The binder covered a mostly helical surface of the HPt domain-containing protein from Puccinia graminis f. sp. tritici, where hydrophobic side chains lay among arginines, glutamates and serines. It was a 124-residue nanobody (VHH) that met this surface through its CDR1 and CDR3 loops. No experimental data support the structures or binding outcomes described here; all are predictions.

Target sequence: MSSGIINSLIIAEIAQHGYDHLESVIRSYLSRSIPTIRELERLVETSEYERLAEEANFLKRIAASMGVTRVHVLSTSIAIQSKSNPLRHEHLQLVQQIRLLQRQNSRAEEELLHILSSRRRR

Starting binder sequence: DVQLVESGGGLVHPGGSLRLSCAASGRTRYVEVMGWFRQAPGKDREFVAAIDLNSGSTYYADSVQGRFTISRDNDKNSVYLQMNSLKPEDTAVYYCAAALRTIGVRDEIRYLYWGRGTQVTVSS

Residues are numbered sequentially along each chain, not by an antibody scheme. Each trial made a swap in the baseline, the best binder up to that point, and was judged against it.

Trial 1 made the swap E32D in CDR1, where the glutamate formed a salt bridge with target R38. Following the swap, predicted binding was about the same, and the baseline stood. D32 kept the bridge, suggesting that either acid could reach the arginine.

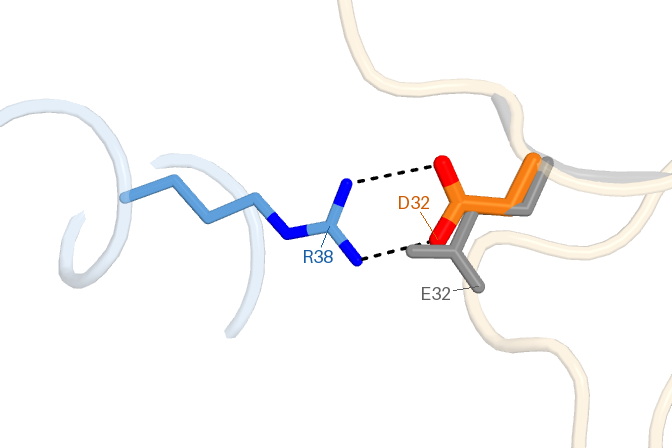
E32D is shown beside target R38, with the old side chain in gray, the new one in orange and the target in blue. Throughout, dashed lines are the polar contacts of just the one model drawn; only those that persist from model to model count as bonds in the text.

Trial 2 introduced L112I in CDR3, at a leucine that rested against target L30 and S31. The mutant was classified by the model as affinity-reducing. I112 touched the same residues, so the contacts did not explain the loss; branching nearer the backbone may have fitted less well.

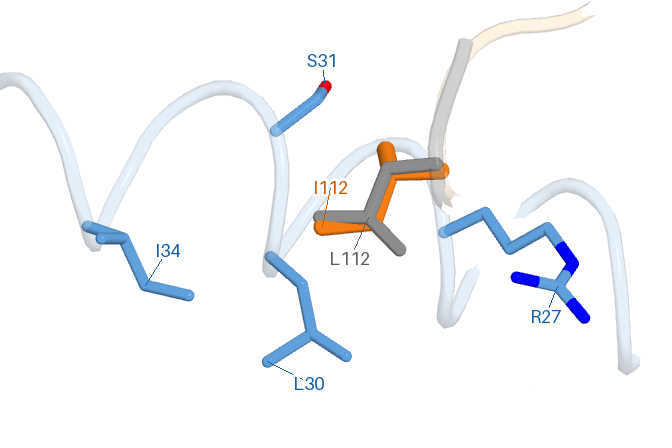
L112I is shown with target R27, L30, S31 and I34.

Trial 3, Y30K, replaced a CDR1 tyrosine that lay against target P35 and R38 and hydrogen-bonded to E39 and, through the backbone, to R38. Per the model, binding moved downward. K30 kept the P35 contact and backbone bond and added a hydrogen bond to the backbone of target S31, but lost the R38 packing and E39 bond. Among shifts elsewhere, binder I109 left target L116. A flexible cation probably suited the neighborhood of R38 poorly.

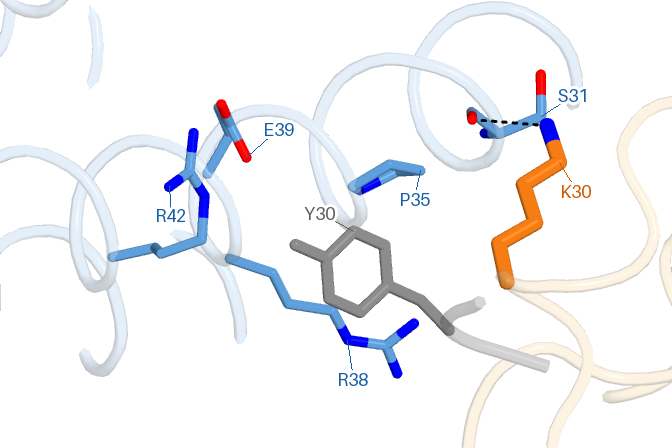
Y30K is shown with target S31, P35, R38, E39 and R42.

Trial 4, Y30H, exchanged the same tyrosine, beside target P35, R38 and E39, for a smaller ring. Predicted affinity improved, and this design became the baseline. H30 preserved the packing on P35 and R38 and the backbone bond. The E39 bond disappeared, as did a hydrogen bond from binder Y113 to the backbone of target S31. No new contact accounted for the gain, although the compact ring may have sat more comfortably.

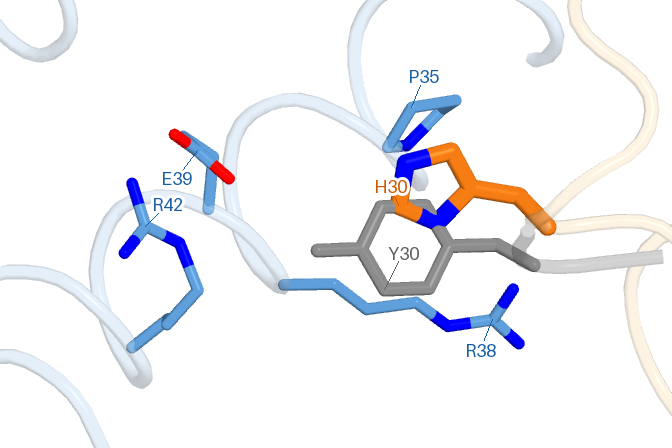
Y30H is shown with target P35, R38, E39 and R42.

Trial 5, E32V, removed the acid that paired with target R38. Afterward the modelled complex showed essentially unchanged binding, and the swap was not kept. V32 made no persistent contact with the target, which implied that the salt bridge contributed little net benefit.

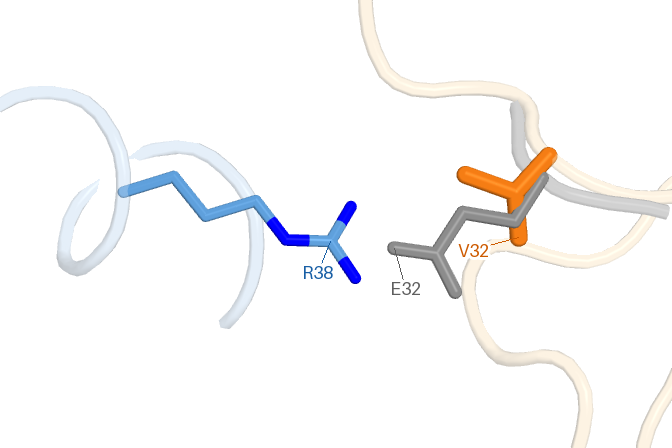
E32V is shown with target R38.

Trial 6, E32P, put proline in place of that same partner of target R38. The prediction classed this mutant as affinity-reducing. P32 also lacked a lasting contact, while binder Y113 regained its bond to the backbone of target S31. Since valine had shed the bridge without penalty, proline's constraint on the backbone was the likelier cause.

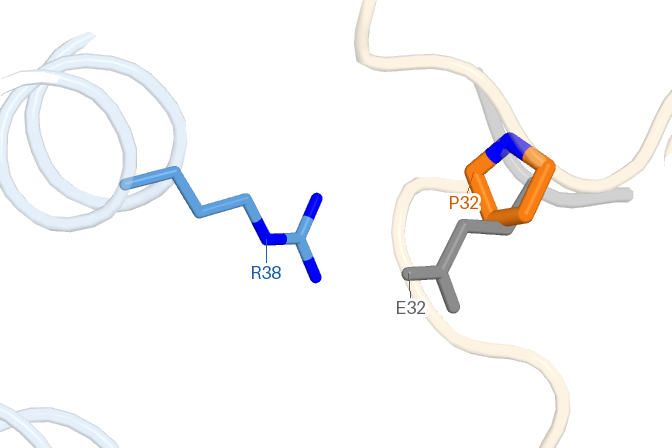
E32P is shown with target R38.

Trial 7 made the swap E108D in CDR3. The glutamate had paired with target R120 in the starting design but held no stable contact in the current baseline. Computed binding moved upward, and the swap joined Y30H in the baseline. D108 formed a salt bridge with R120, a loop residue, perhaps because its shorter side chain held the charge in place more steadily.

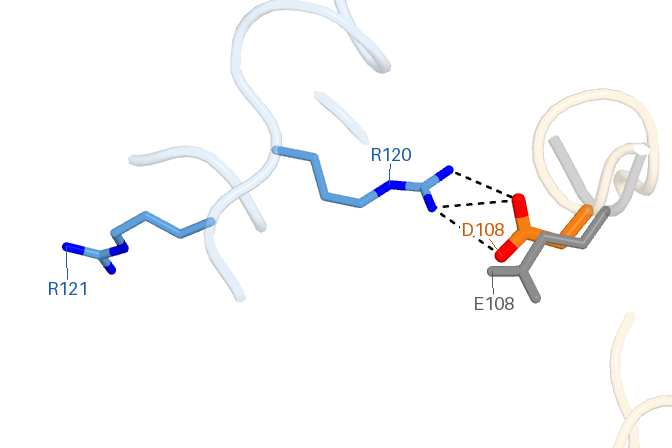
E108D is shown with target R120 and R121.

Trial 8, R110K, altered a CDR3 arginine that bridged to target E109 and E110 and leaned on L113. Predicted affinity declined sharply from the baseline. K110 still touched L113 but paired with neither glutamate. Positive charge alone appeared insufficient, and arginine's longer reach and broad guanidinium group were probably needed to engage the acids.

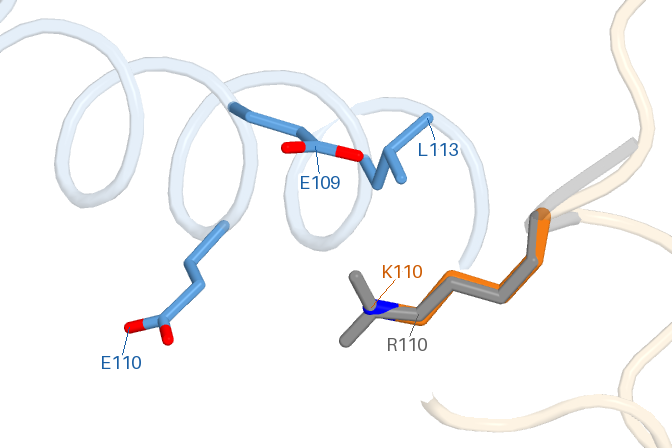
R110K is shown with target E109, E110 and L113.

Trial 9, D108Y, placed an aromatic residue where the aspartate bridged to target R120. Following the swap, the complex showed impaired binding in the model. Y108 lay against R120 and hydrogen-bonded to it, but these neutral contacts apparently did not make up for the charge pair.

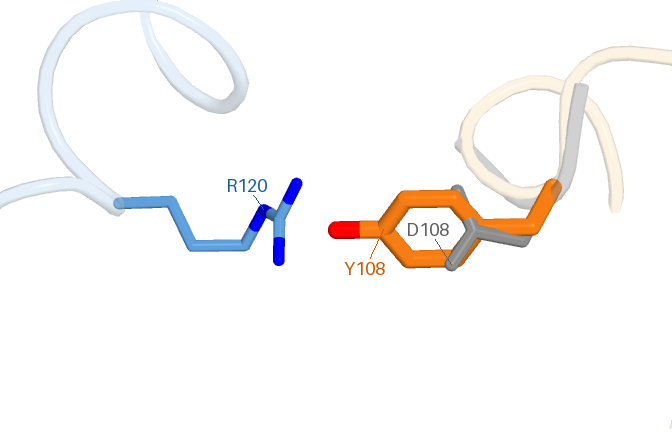
D108Y is shown with target R120.

Trial 10, D108S, traded the carboxylate facing target R120 for a small hydroxyl group. Its computed classification was affinity-reducing. S108 only grazed target R27. Together with the tyrosine result, this suggested that aspartate's advantage involved its charge as well as its short length.

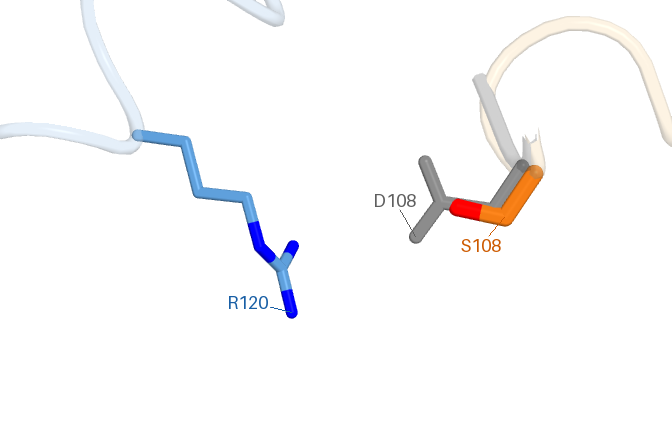
D108S is shown with target R120.

Trial 11, H30E, replaced the histidine that sat against target P35 and R38. Per the model, binding moved neither clearly up nor down, and H30 stayed. E30 retained the P35 contact and the backbone bond to R38, and formed salt bridges with target R38 and R42. Their benefit may have been offset by lost ring packing and by binder R29 approaching the like-charged R42.

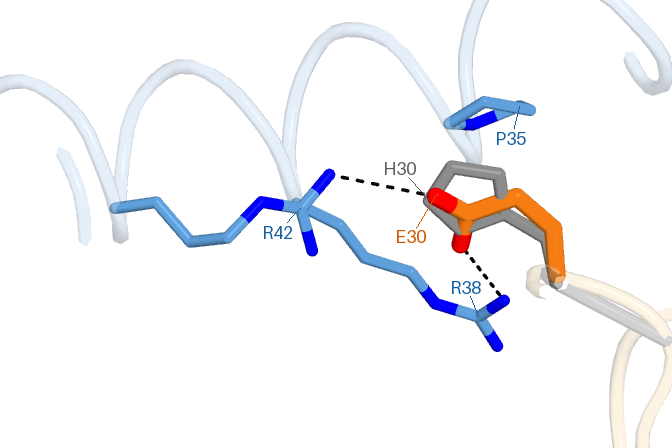
H30E is shown with target P35, R38 and R42.

Trial 12, L100T, changed a CDR3 leucine that nestled against target S31, I34 and P35 and made a backbone hydrogen bond to R38. Expected affinity fell far below the baseline. T100 touched only I34, and binder H30 and E32 both lost their hold on R38. New contacts, including a bridge from binder R101 to target E110, did not compensate. The leucine's nonpolar bulk probably both covered this patch and helped position CDR1.

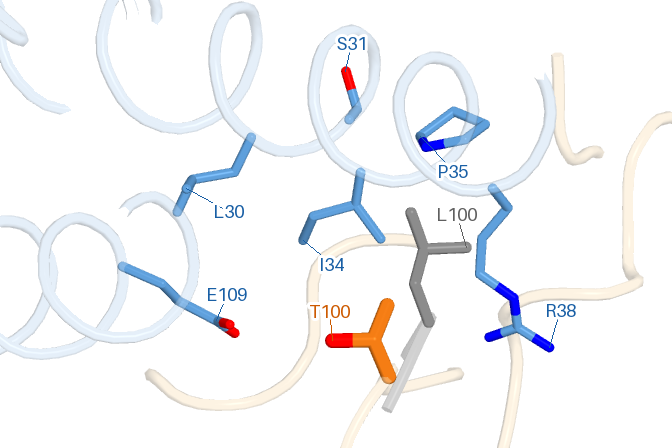
L100T is shown with target L30, S31, I34, P35, R38 and E109.

Trial 13, Y113E, replaced a CDR3 tyrosine that rested on target S31. The resulting complex showed little change in predicted binding, and the tyrosine was retained. E113 scarcely reached S31, so the ring's contact seemed dispensable.

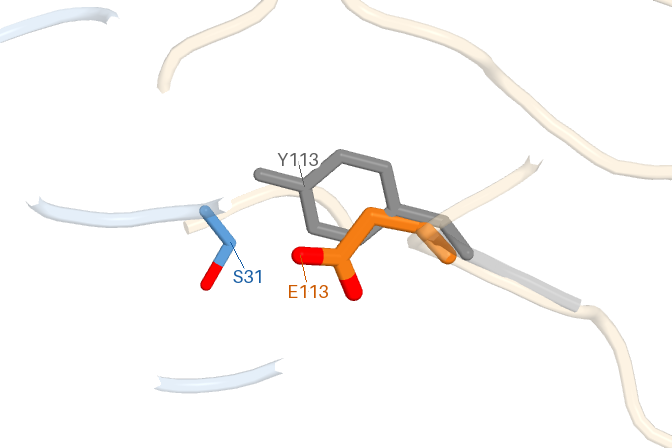
Y113E is shown with target S31.

Trial 14, L100A, shortened the leucine that spanned target S31, I34 and P35. The model classified the mutant as strongly affinity-reducing. A100 contacted only I34. Among other rearrangements, binder H30 lost its backbone bond to target R38, and binder L112 came away from S31. Because alanine is nonpolar, the defect it shared with threonine was more likely missing bulk than polarity.

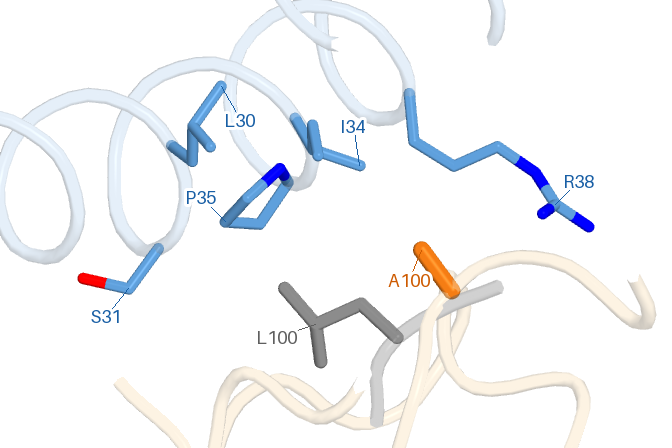
L100A is shown with target L30, S31, I34, P35 and R38.

Trial 15, R110S, substituted serine for the arginine that engaged target E109, E110 and L113. Modelled binding moved steeply downward. S110 had no consistent contact with the target. As with lysine, loss of the salt bridges was the probable cause.

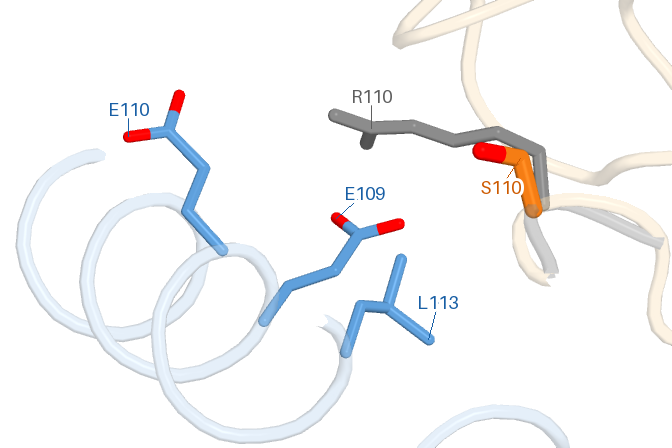
R110S is shown with target E109, E110 and L113.

Trial 16, I109M, altered a CDR3 isoleucine that packed against target L113 and L116 and made a backbone hydrogen bond to R27. Computed affinity declined from the baseline. M109 kept the R27 bond and the L116 contact but lost L113, suggesting that the branched side chain covered the neighboring leucines better than a flexible, linear one.

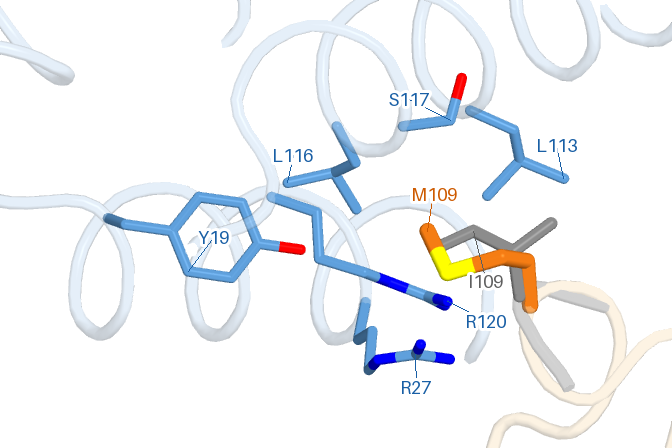
I109M is shown with target Y19, R27, L113, L116, S117 and R120.

Trial 17, L112G, removed the side chain that lay on target L30 and S31. Following the swap, predicted binding was severely impaired. G112 made no sustained contact, and the binder adopted a different pose. Lost packing, possibly with added backbone freedom, may have unseated CDR3.

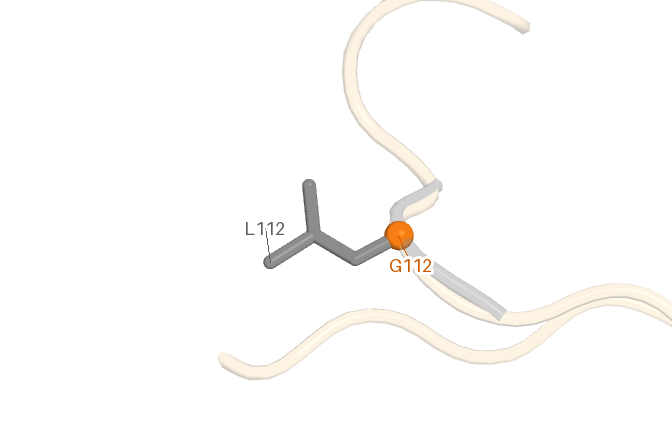
L112G is shown with the old binder laid onto the new pose and no target residue close enough to be drawn.

The best design overall was Y30H/E108D. It was predicted to bind far better than the starting nanobody, with moderate confidence in the modelled interface.

Final binder sequence: DVQLVESGGGLVHPGGSLRLSCAASGRTRHVEVMGWFRQAPGKDREFVAAIDLNSGSTYYADSVQGRFTISRDNDKNSVYLQMNSLKPEDTAVYYCAAALRTIGVRDDIRYLYWGRGTQVTVSS

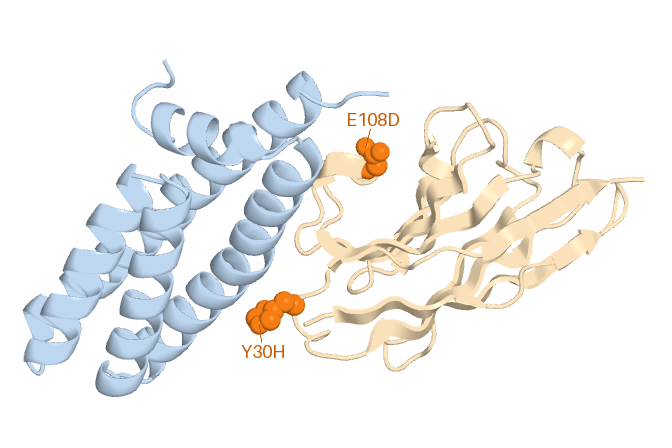
The whole final complex is shown with the target in pale blue, the binder in pale orange and the Y30H/E108D side chains as orange spheres.

Against this target, the predictions favored a CDR3 that combined well-fitted hydrophobic side chains with specific charge pairs. The binder depended most on leucine at 100 over target S31, I34 and P35, leucine at 112 over target L30 and S31, and arginine at 110 against target E109 and E110. Isoleucine was preferred at binder position 109, against target L113 and L116, and aspartate at 108, opposite target R120. Binder R101 bridged to target E109 and binder Y111 made a backbone bond to target R27, but neither was varied.

In CDR1, the predictions favored histidine at 30 beside target P35 and R38, with glutamate about as good. Binder positions 32 and 113 were more permissive, the former accepting aspartate or valine and the latter glutamate. The changes most disfavored were small residues at 100, glycine at 112 and replacement of R110, even by lysine. Lysine at 30, proline at 32, neutral residues at 108, methionine at 109 and isoleucine at 112 also lowered predicted binding.